Designing a minibinder for a Rhodocytophaga DUF190 protein

The binder covers a surface of beta strands and bordering loops, where aromatic and aliphatic side chains lie among charged ones. This surface belongs to a DUF190 domain-containing protein from Rhodocytophaga, and the sequence used may be just one domain of it.

Target sequence: MESNSLLFGNIESGLSLIELFTIVKQRFERTQIRESTHYASGKYIRTDFGHEGYMTFEKINPKEYLIKAEAELPGDLLQLAAMLDKLFKQNEIKLIFEVYDRHNNLYASDKLKR

Starting binder, 72 residues: MKPFSLLRIGILKYIKAKKKGEGSADIVKDVVQRLSEKQKEEFLKELLEEAKEAGISEEDVREVWEEFLKEN

A model of the two together, with the target as the first chain:
């Protein structure tokens, strides 16, 4: 079974997990806070989109979150990135990201676009 | 630009945060495990070079790297 396409991103924000959840939930109905023993805080944000796409947000320090998203097609992840960029801009949050195809080739980034 | 530059940055930030008793690495670990063995070797080489420039010891990098290679 081949890997999905991948988005890896970073946002600079001091927002709490609940505050970020509230923002993401505005545009992505299937957004949840989930409990995990693997995450240092014990919680993370998960959003499902499309048929089998998902993204997760992990607070890695007081001022930053990482984003991982997977979907079959890298174009879908680029569209996701555009939606996130617009949402986060409206909330004064800077997004940087890289999108990779299923073979881990760079497809697009916030600095390089297809 | 070399592939996975944000991942390398994320790892270095995690190492610094871990020294303060903070930080989480679950997403980073997941993405590292996606890499092939060849990609992991190339990635680690670049990570060590960037760590040196950031004042992060090779020992700290290798400790975290071994942790990331373990199965989730």
């Amino acid at each position: 079974m081949e890997s999905n396409s991948l988005l890896f991103g970073n946002i600079e924000s001091g927002l709490s997990l609940i505050e970020l959840f509230t923002i993401v939930k505005q545009r992505f109905e299937r957004t949840q806070i989930r409990e995990s023993t693997h995450y240092a805080s014990g919680k993370y944000i998960r959003t499902d989109f499309g048929h089998e796409g998902y993204m997760t947000f992990e607070k890695i320090n007081p001022k930053e979150y990482l984003i991982k998203a997977e979907a079959e097609l890298p174009g879908d992840l680029l569209q996701l990135a555009a939606m996130l960029d617009k949402l986060f801009k409206q909330n004064e949050i800077k997004l940087i990201f890289e999108v990779y195809d299923r073979h881990n080739n760079l497809y697009a980034s916030d600095k390089l676009k297809r | 630009m070399k592939p996975f530059s944000l991942l390398r940055i994320g790892i270095l930030k995690y190492i610094k945060a871990k020294k303060k008793g903070e930080g989480s690495a679950d997403i980073v670990k997941d993405v590292v495990q996606r890499l092939s063995e060849k990609q992991k070797e190339e990635f680690l080489k670049e990570l060590l070079e960037e760590a040196k420039e950031a004042g992060i010891s090779e020992e700290d990098v290798r400790e975290v790297w071994e942790e990331f290679l373990k199965e989730n």

All structures and outcomes here are computed predictions, and no binding was measured. Every change is made in the binder, and each trial is compared with the current lead, the best design up to that point.

Trial 1 makes Leu6Val and Lys13Met in helix 1. Binder Leu6 rests against target Phe8, Ile96, Phe97 and Glu98, while Lys13 forms a salt bridge with target Glu64. Do these changes undermine what the starting design does well?

Prediction: Yes, they undermine it severely. No reliable placement of the binder emerges, so contacts cannot explain the loss or divide the blame.

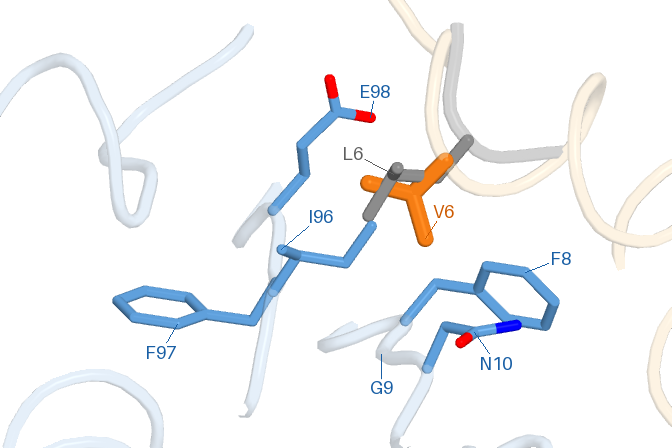
Leu6Val is shown with the old side chain gray, the new one orange, and target residues including Phe8, Ile96 and Glu98 blue. These views use one predicted model apiece and draw its polar contacts as dashes; the text counts only contacts that most of the models share.

Trial 2 makes Leu6Ser alone, at the same largely hydrophobic patch. How, does this change binding?

Prediction: It erodes binding. Serine keeps the backbone hydrogen bond to target Glu98 and still touches Phe8, but loses Ile96 and Phe97. A small polar group probably covers this patch poorly.

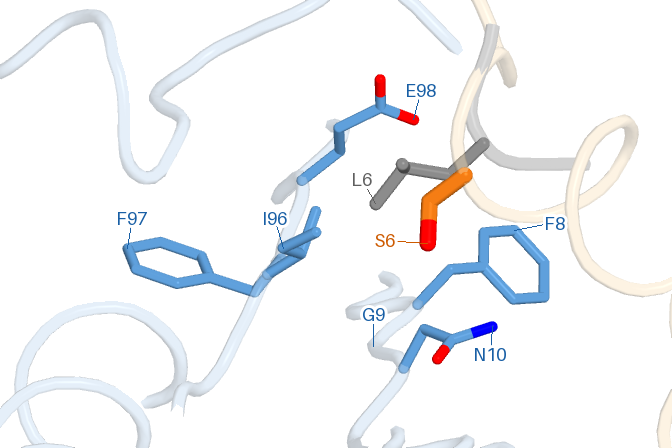
Leu6Ser is shown beside target Phe8, Ile96, Phe97 and Glu98.

Trial 3 combines Val28Leu in helix 2 with Gln39Glu in helix 3. Val28 only grazes target Glu58 and Leu66, and Gln39 hydrogen-bonds to target Asn104. Does the pair render the binder less effective?

Prediction: No, more effective, and both changes enter the current lead. Leu28 reaches target Phe8 and Leu66, while Glu39 keeps the Asn104 bond and also packs against that residue. Fuller packing may explain the gain, though neither change is tested alone.

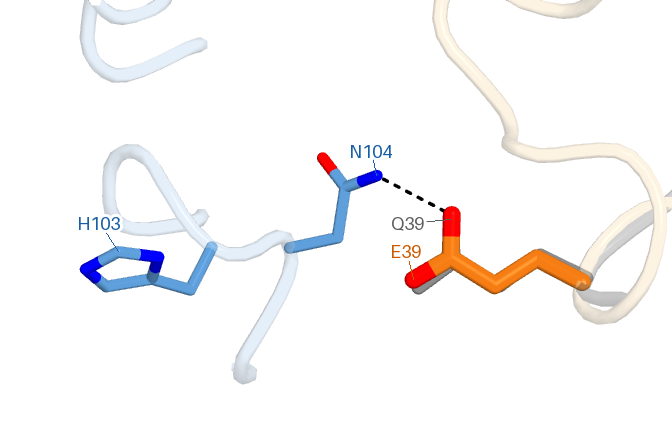
Gln39Glu is shown beside target His103 and Asn104.

Trial 4 makes Asp26Asn and Leu28Asn in helix 2. Asp26 hydrogen-bonds to the target backbone at Tyr39 and Ala40 and, through its own backbone, to target Glu58. Leu28 lies against target Phe8 and Leu66. Is the result a stronger binder, a weaker binder, or no different?

Prediction: A weaker binder. Asn26 touches target Tyr39 but loses those bonds, and Asn28 hardly meets the surface. Either loss could be responsible.

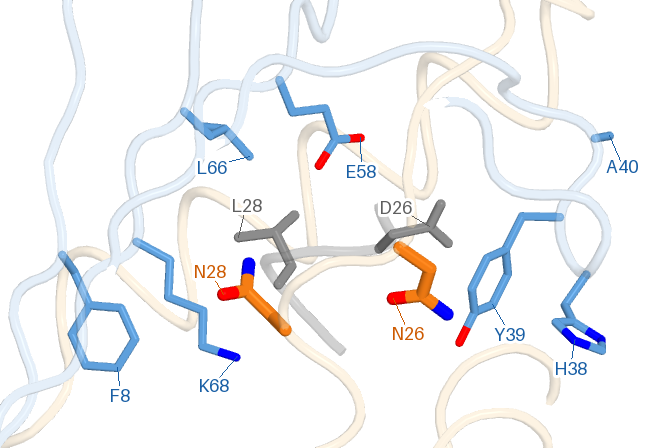
Asp26Asn and Leu28Asn appear with target Phe8, Tyr39, Glu58 and Leu66.

Trial 5 pairs Ile27Tyr with Glu39Tyr. Ile27, in helix 2, nestles among target Phe8, Glu58, Leu66, Ile67 and Lys68, and Glu39 bonds to target Asn104. With these swapped in, does the binder hold on any differently?

Prediction: Yes, its hold is far weaker. Tyr27 loses target Ile67 and Glu58, including a backbone hydrogen bond to the latter, and the binder's new Tyr39 only brushes Asn104. The rings may fit poorly at either site or both.

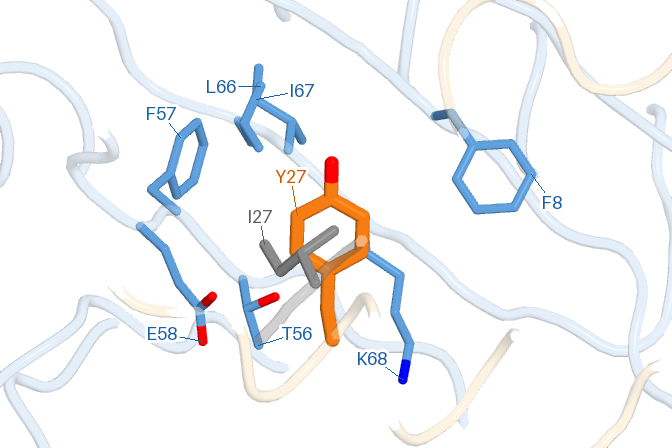
Ile27Tyr is shown among target Phe8, Glu58, Leu66 and Lys68.

Trial 6 makes Pro3Leu in the opening loop and Lys29Arg in helix 2. Pro3 skims target Tyr100, and Lys29 has no lasting target contact. Does this undermine what the current lead does well?

Prediction: No, it builds on it, and both changes are kept. Leu3 settles against target Tyr100, Arg29 lightly touches target His38 and Tyr39, and binder Asp26 gains a hydrogen bond to target Ser36. Added contact at either site could account for the benefit.

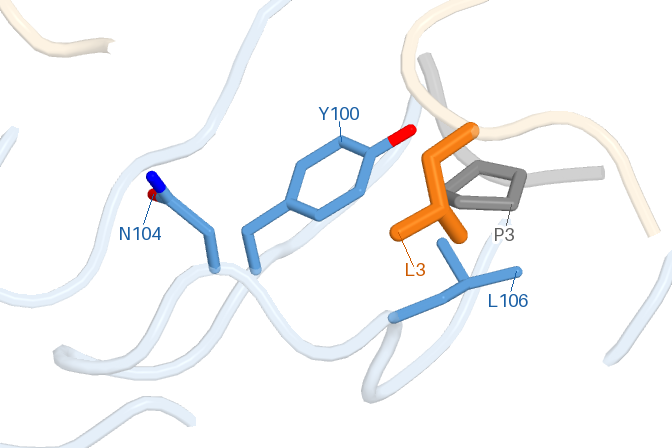
Pro3Leu appears with target Tyr100, Asn104 and Leu106.

Trial 7 makes Ser5Asn in helix 1 and Arg34Gln in helix 2. Ser5 hydrogen-bonds to target Glu98, while Arg34 bonds to target Asn104 and the backbone of Asn4 and Asp101. How does binding change?

Prediction: It stays about as it is, and the current lead stands. Asn5 makes a backbone bond to target Glu98, and Gln34 trades the arginine's partners for target Glu70. These replacements may offset the losses.

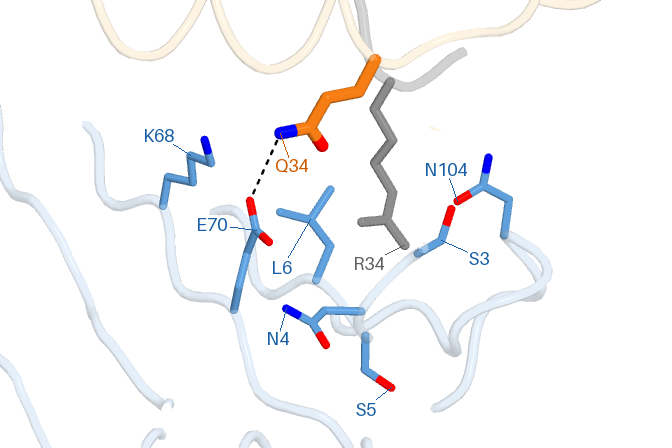
Arg34Gln is shown near target Asn4, Leu6, Glu70 and Asn104.

Trial 8 combines Tyr14Asn in helix 1 with Glu39Tyr. Tyr14 leans on target Ile60, and Glu39 bonds to target Asn104. Do these changes make the binder less effective?

Prediction: Yes, far less effective. Neither new residue keeps a stable target contact, which probably explains the drop. Glu39Tyr has now featured in two large losses, but never alone.

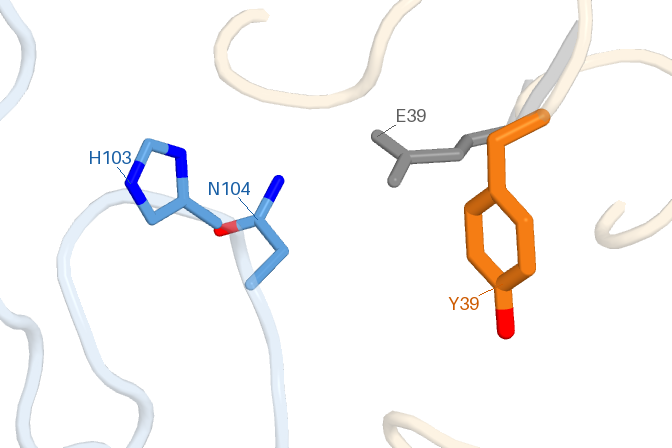
Glu39Tyr appears beside target His103 and Asn104.

Trial 9 makes Ala25Gly in the loop before helix 2, where alanine touches target Tyr39. Which bin does it belong in: stronger, weaker, or unchanged?

Prediction: Stronger, and Gly25 joins the current lead. Its backbone hydrogen-bonds to target Glu58, while binder Ser24 takes up contact with Tyr39. Glycine's backbone freedom may let the loop sit more favorably.

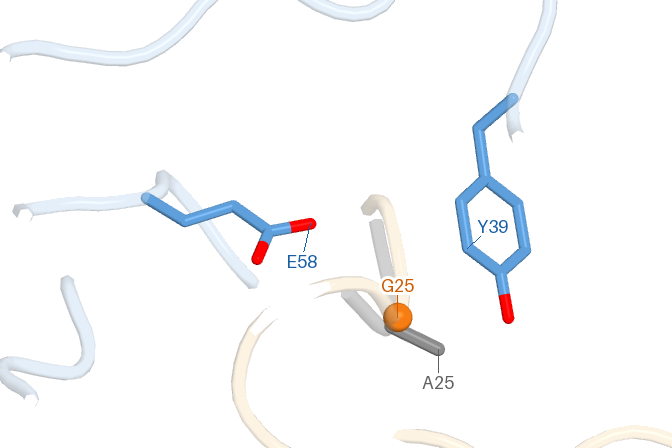
Ala25Gly is shown with target Tyr39 and Glu58.

Trial 10 makes Glu71Arg near the binder's C terminus, where the glutamate has no regular target partner. Does the binder hold on any differently?

Prediction: Not really, so the change is not kept. Arginine also finds no partner, presumably leaving the charge reversal too remote to matter.

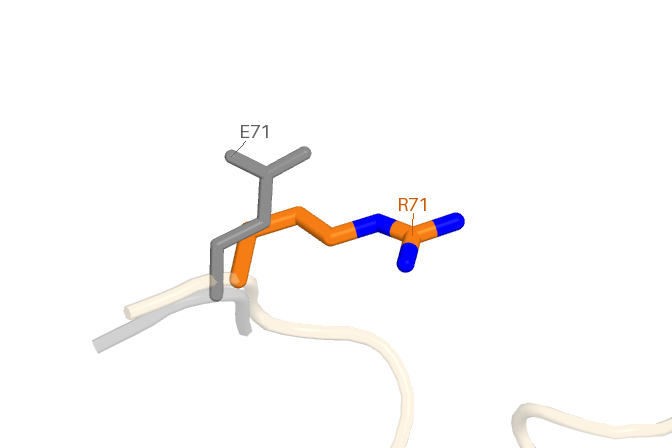
Glu71Arg is shown with no target residue close enough to draw.

Trial 11 makes Gly25Met, replacing the glycine whose backbone bonds to target Glu58. Does this undermine the current lead?

Prediction: Yes, it does. That bond disappears, and binder Ser24 and Glu67 both lose contact with target Tyr39. Since alanine also trails glycine, a side chain here probably hinders the loop's fit.

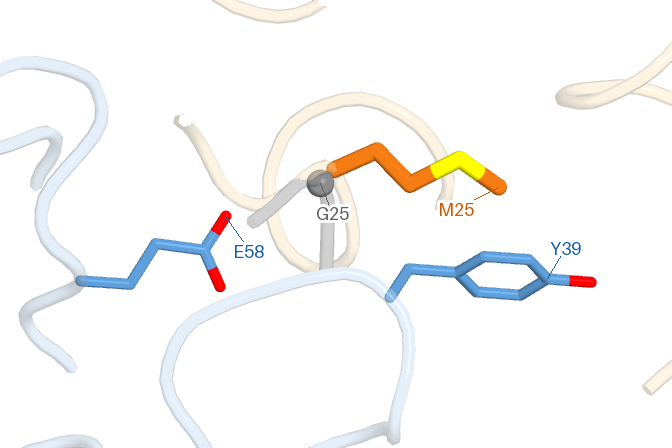
Gly25Met appears with target Tyr39 and Glu58.

Trial 12 makes Leu3Pro, restoring the starting residue where leucine lies against target Tyr100. What does this do to binding?

Prediction: It leaves binding about the same, and the current lead retains Leu3. Proline scarcely reaches Tyr100, so that packing seems dispensable. This hints that Lys29Arg mattered more in trial 6, although the design has since changed.

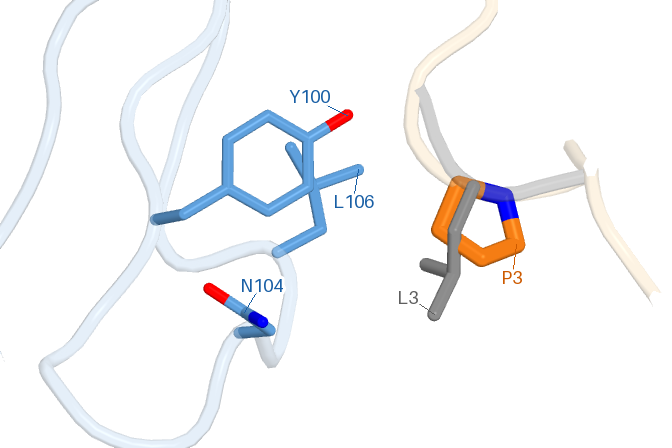
Leu3Pro is shown near target Tyr100, Asn104 and Leu106.

Trial 13 pairs Gly25Ser with Ile27Phe. Both old residues bond to target Glu58 through their backbones, and Ile27 fills the site around target Phe8 and Leu66. Does the pair render the binder less effective?

Prediction: Yes, much less effective. Ser25 still bonds to target Glu58, but both backbone bonds go, and Phe27 exchanges target Phe8, Leu66 and Ile67 for Tyr44 and Thr56. The ring seems ill suited to the isoleucine's site, though losing glycine may also contribute.

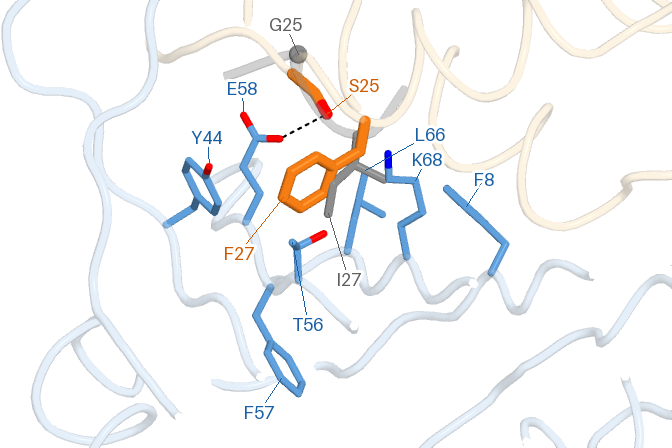
Ile27Phe and Gly25Ser appear with target Phe8, Tyr44, Thr56 and Glu58.

Trial 14 makes Lys13Val, replacing the lysine that pairs with target Glu64. Is this binder stronger, weaker, or unchanged?

Prediction: Essentially unchanged, and Lys13 stays. Valine gives up the salt bridge and touches target Ile60 instead. Either the hydrophobic contact compensates, or the bridge may be worth little.

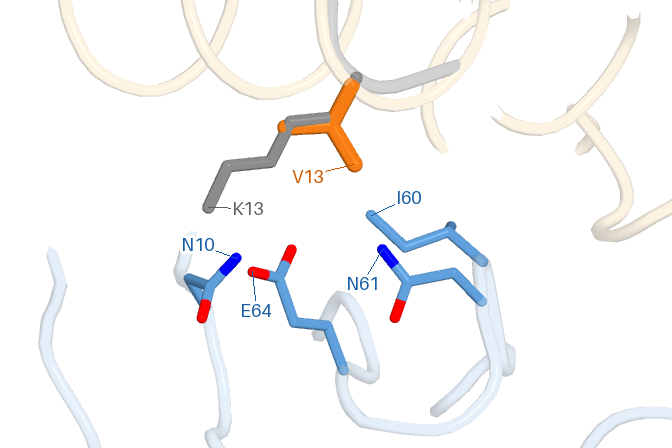
Lys13Val is shown near target Ile60, Asn61 and Glu64.

Trial 15 makes Asp26Phe. Asp26 hydrogen-bonds to target Ser36, rests on Tyr39 and sits near the like charge of Glu58. With phenylalanine there, does the binder hold on differently?

Prediction: Yes, its hold weakens. The ring contacts target Tyr39, Tyr44 and Glu58, but the Ser36 bond goes, as does binder Tyr14's contact with target Ile60. These losses apparently outweigh the added packing and any relief of charge repulsion.

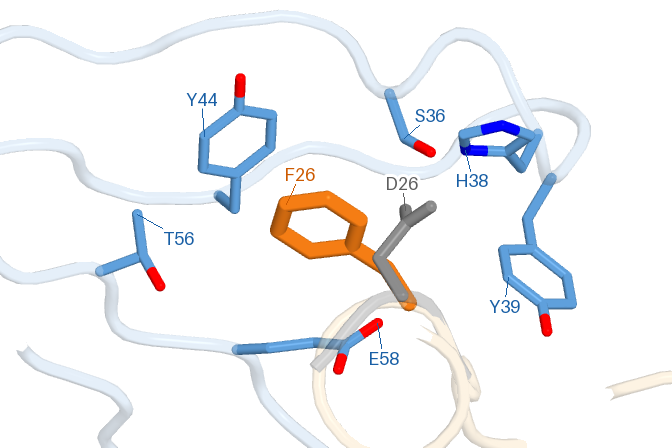
Asp26Phe appears among target Ser36, Tyr39, Tyr44 and Glu58.

Trial 16 makes Arg34Asn. The arginine lies against target Leu6 and bonds to target Asn4, Asp101 and Asn104. Does the change undermine what the current lead does well?

Prediction: Yes, it undermines it. Asn34 has no lasting contact, and binder Gly25 loses its bond to target Glu58. Asparagine is probably too short to find a substitute partner as glutamine does in trial 7.

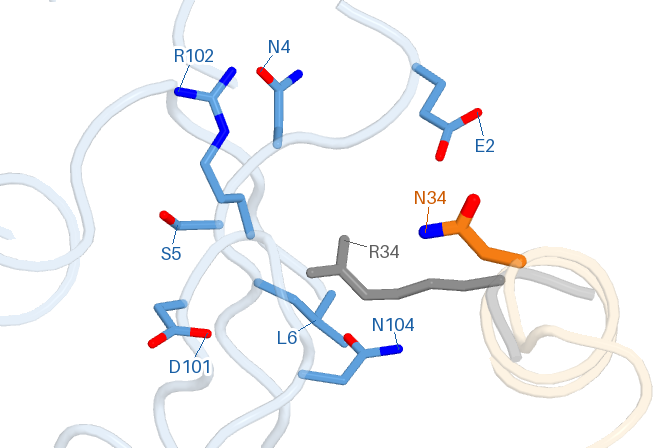
Arg34Asn is shown with target Asn4, Leu6, Asp101 and Asn104.

Trial 17 makes Ile27Glu, where isoleucine contacts target Phe8, Phe57, Glu58, Leu66, Ile67 and Lys68. How does this alter binding?

Prediction: It erodes binding sharply. Glu27 gains a hydrogen bond to target Thr56 and a salt bridge with Lys68, but abandons Phe8, Phe57, Leu66 and Ile67. The polar links seem a poor exchange for hydrophobic packing.

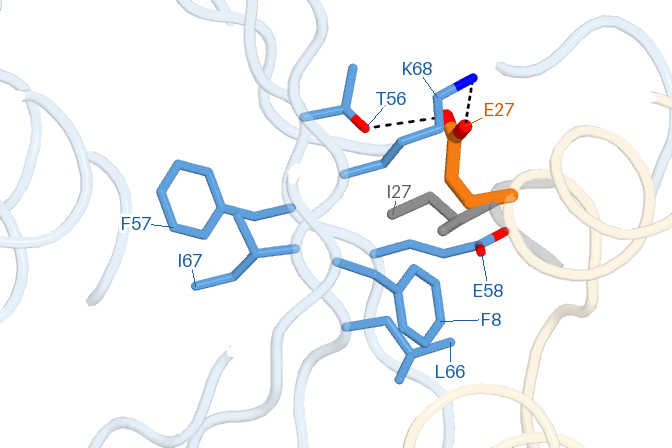
Ile27Glu appears among target Phe8, Thr56, Leu66 and Lys68.

Trial 18 combines Leu28Ile with Arg34His. Leu28 touches target Phe8 and Leu66, while Arg34 bonds to target Asn4, Asp101 and Asn104. Do they leave the binder less effective?

Prediction: Yes, far less effective. Ile28 keeps only target Leu66, and His34 has no stable partner. Altered branching and shorter reach may both count, but their shares cannot be separated.

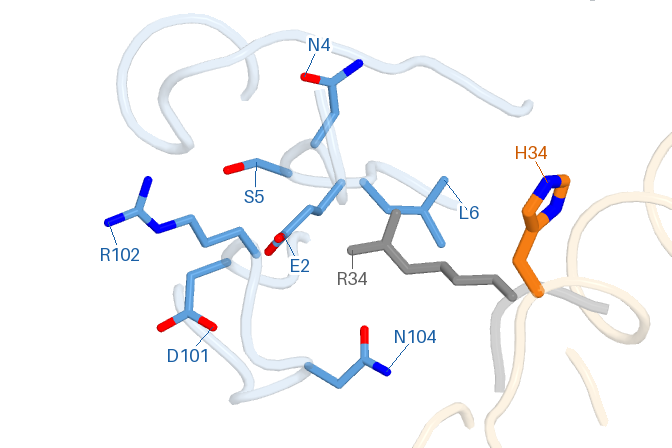
Arg34His is shown near target Asn4, Leu6, Asp101 and Asn104.

Trial 19 makes Asp26Trp and Asn72Gln. Asp26 bonds to target Ser36 and lies on Tyr39, while the terminal Asn72 just brushes target His38. Does this variant sort as stronger, weaker, or unchanged?

Prediction: Much weaker. Trp26 contacts target Tyr39 and Glu58 but loses the Ser36 bond, and Gln72 makes no lasting contact. The resemblance to Asp26Phe points toward the bulky ring, though it is not tested alone.

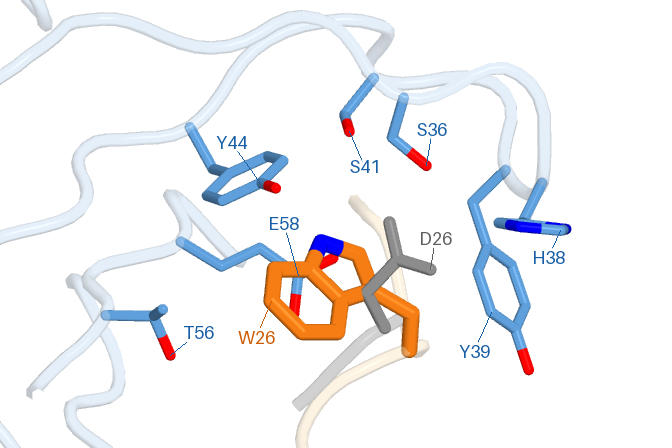
Asp26Trp appears with target Ser36, His38, Tyr39 and Glu58.

The best design overall comes from trial 9 and carries Pro3Leu, Ala25Gly, Val28Leu, Lys29Arg and Gln39Glu. It is predicted to bind far better than the start, and its interface is modelled with confidence.

Final sequence: MKLFSLLRIGILKYIKAKKKGEGSGDILRDVVQRLSEKEKEEFLKELLEEAKEAGISEEDVREVWEEFLKEN

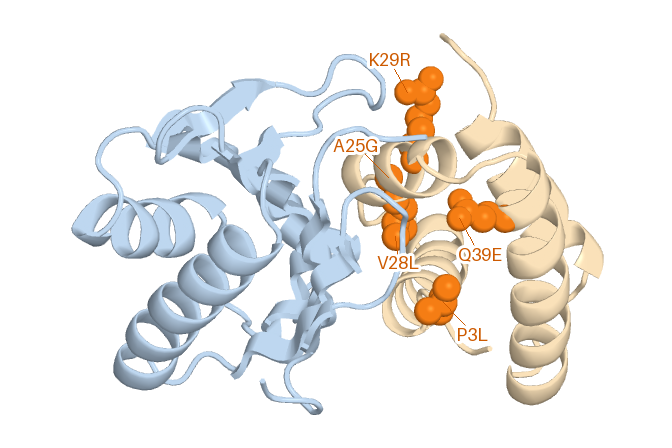
The final complex is shown with the target pale blue, the binder pale orange, and side chains that differ from the start as orange spheres.

The predictions favor an aliphatic center over the target's strands. Binder Leu6 covers target Phe8, Ile96 and Phe97, while Ile27 and Leu28 cover target Phe8 and Leu66. Beside them, glycine suits position 25, where its backbone joins those of Asp26 and Ile27 in bonding to target Glu58.

Around that center, they favor polar side chains that reach the target's loops: binder Asp26 to target Ser36, Arg29 to His38, Glu39 to Asn104, and a long hydrogen-bonding residue such as arginine at position 34. Support for Leu28, Arg29 and Glu39 comes only from paired changes. Binder positions 3, 13 and 71 tolerate the single changes tried.

The changes to avoid, on these predictions, are a small polar residue at binder position 6, added side chains at 25, aromatic rings at 26, a negative charge at 27 and a short side chain at 34. Aromatic rings at 27 and 39 also look unfavorable, though they appear only alongside other changes.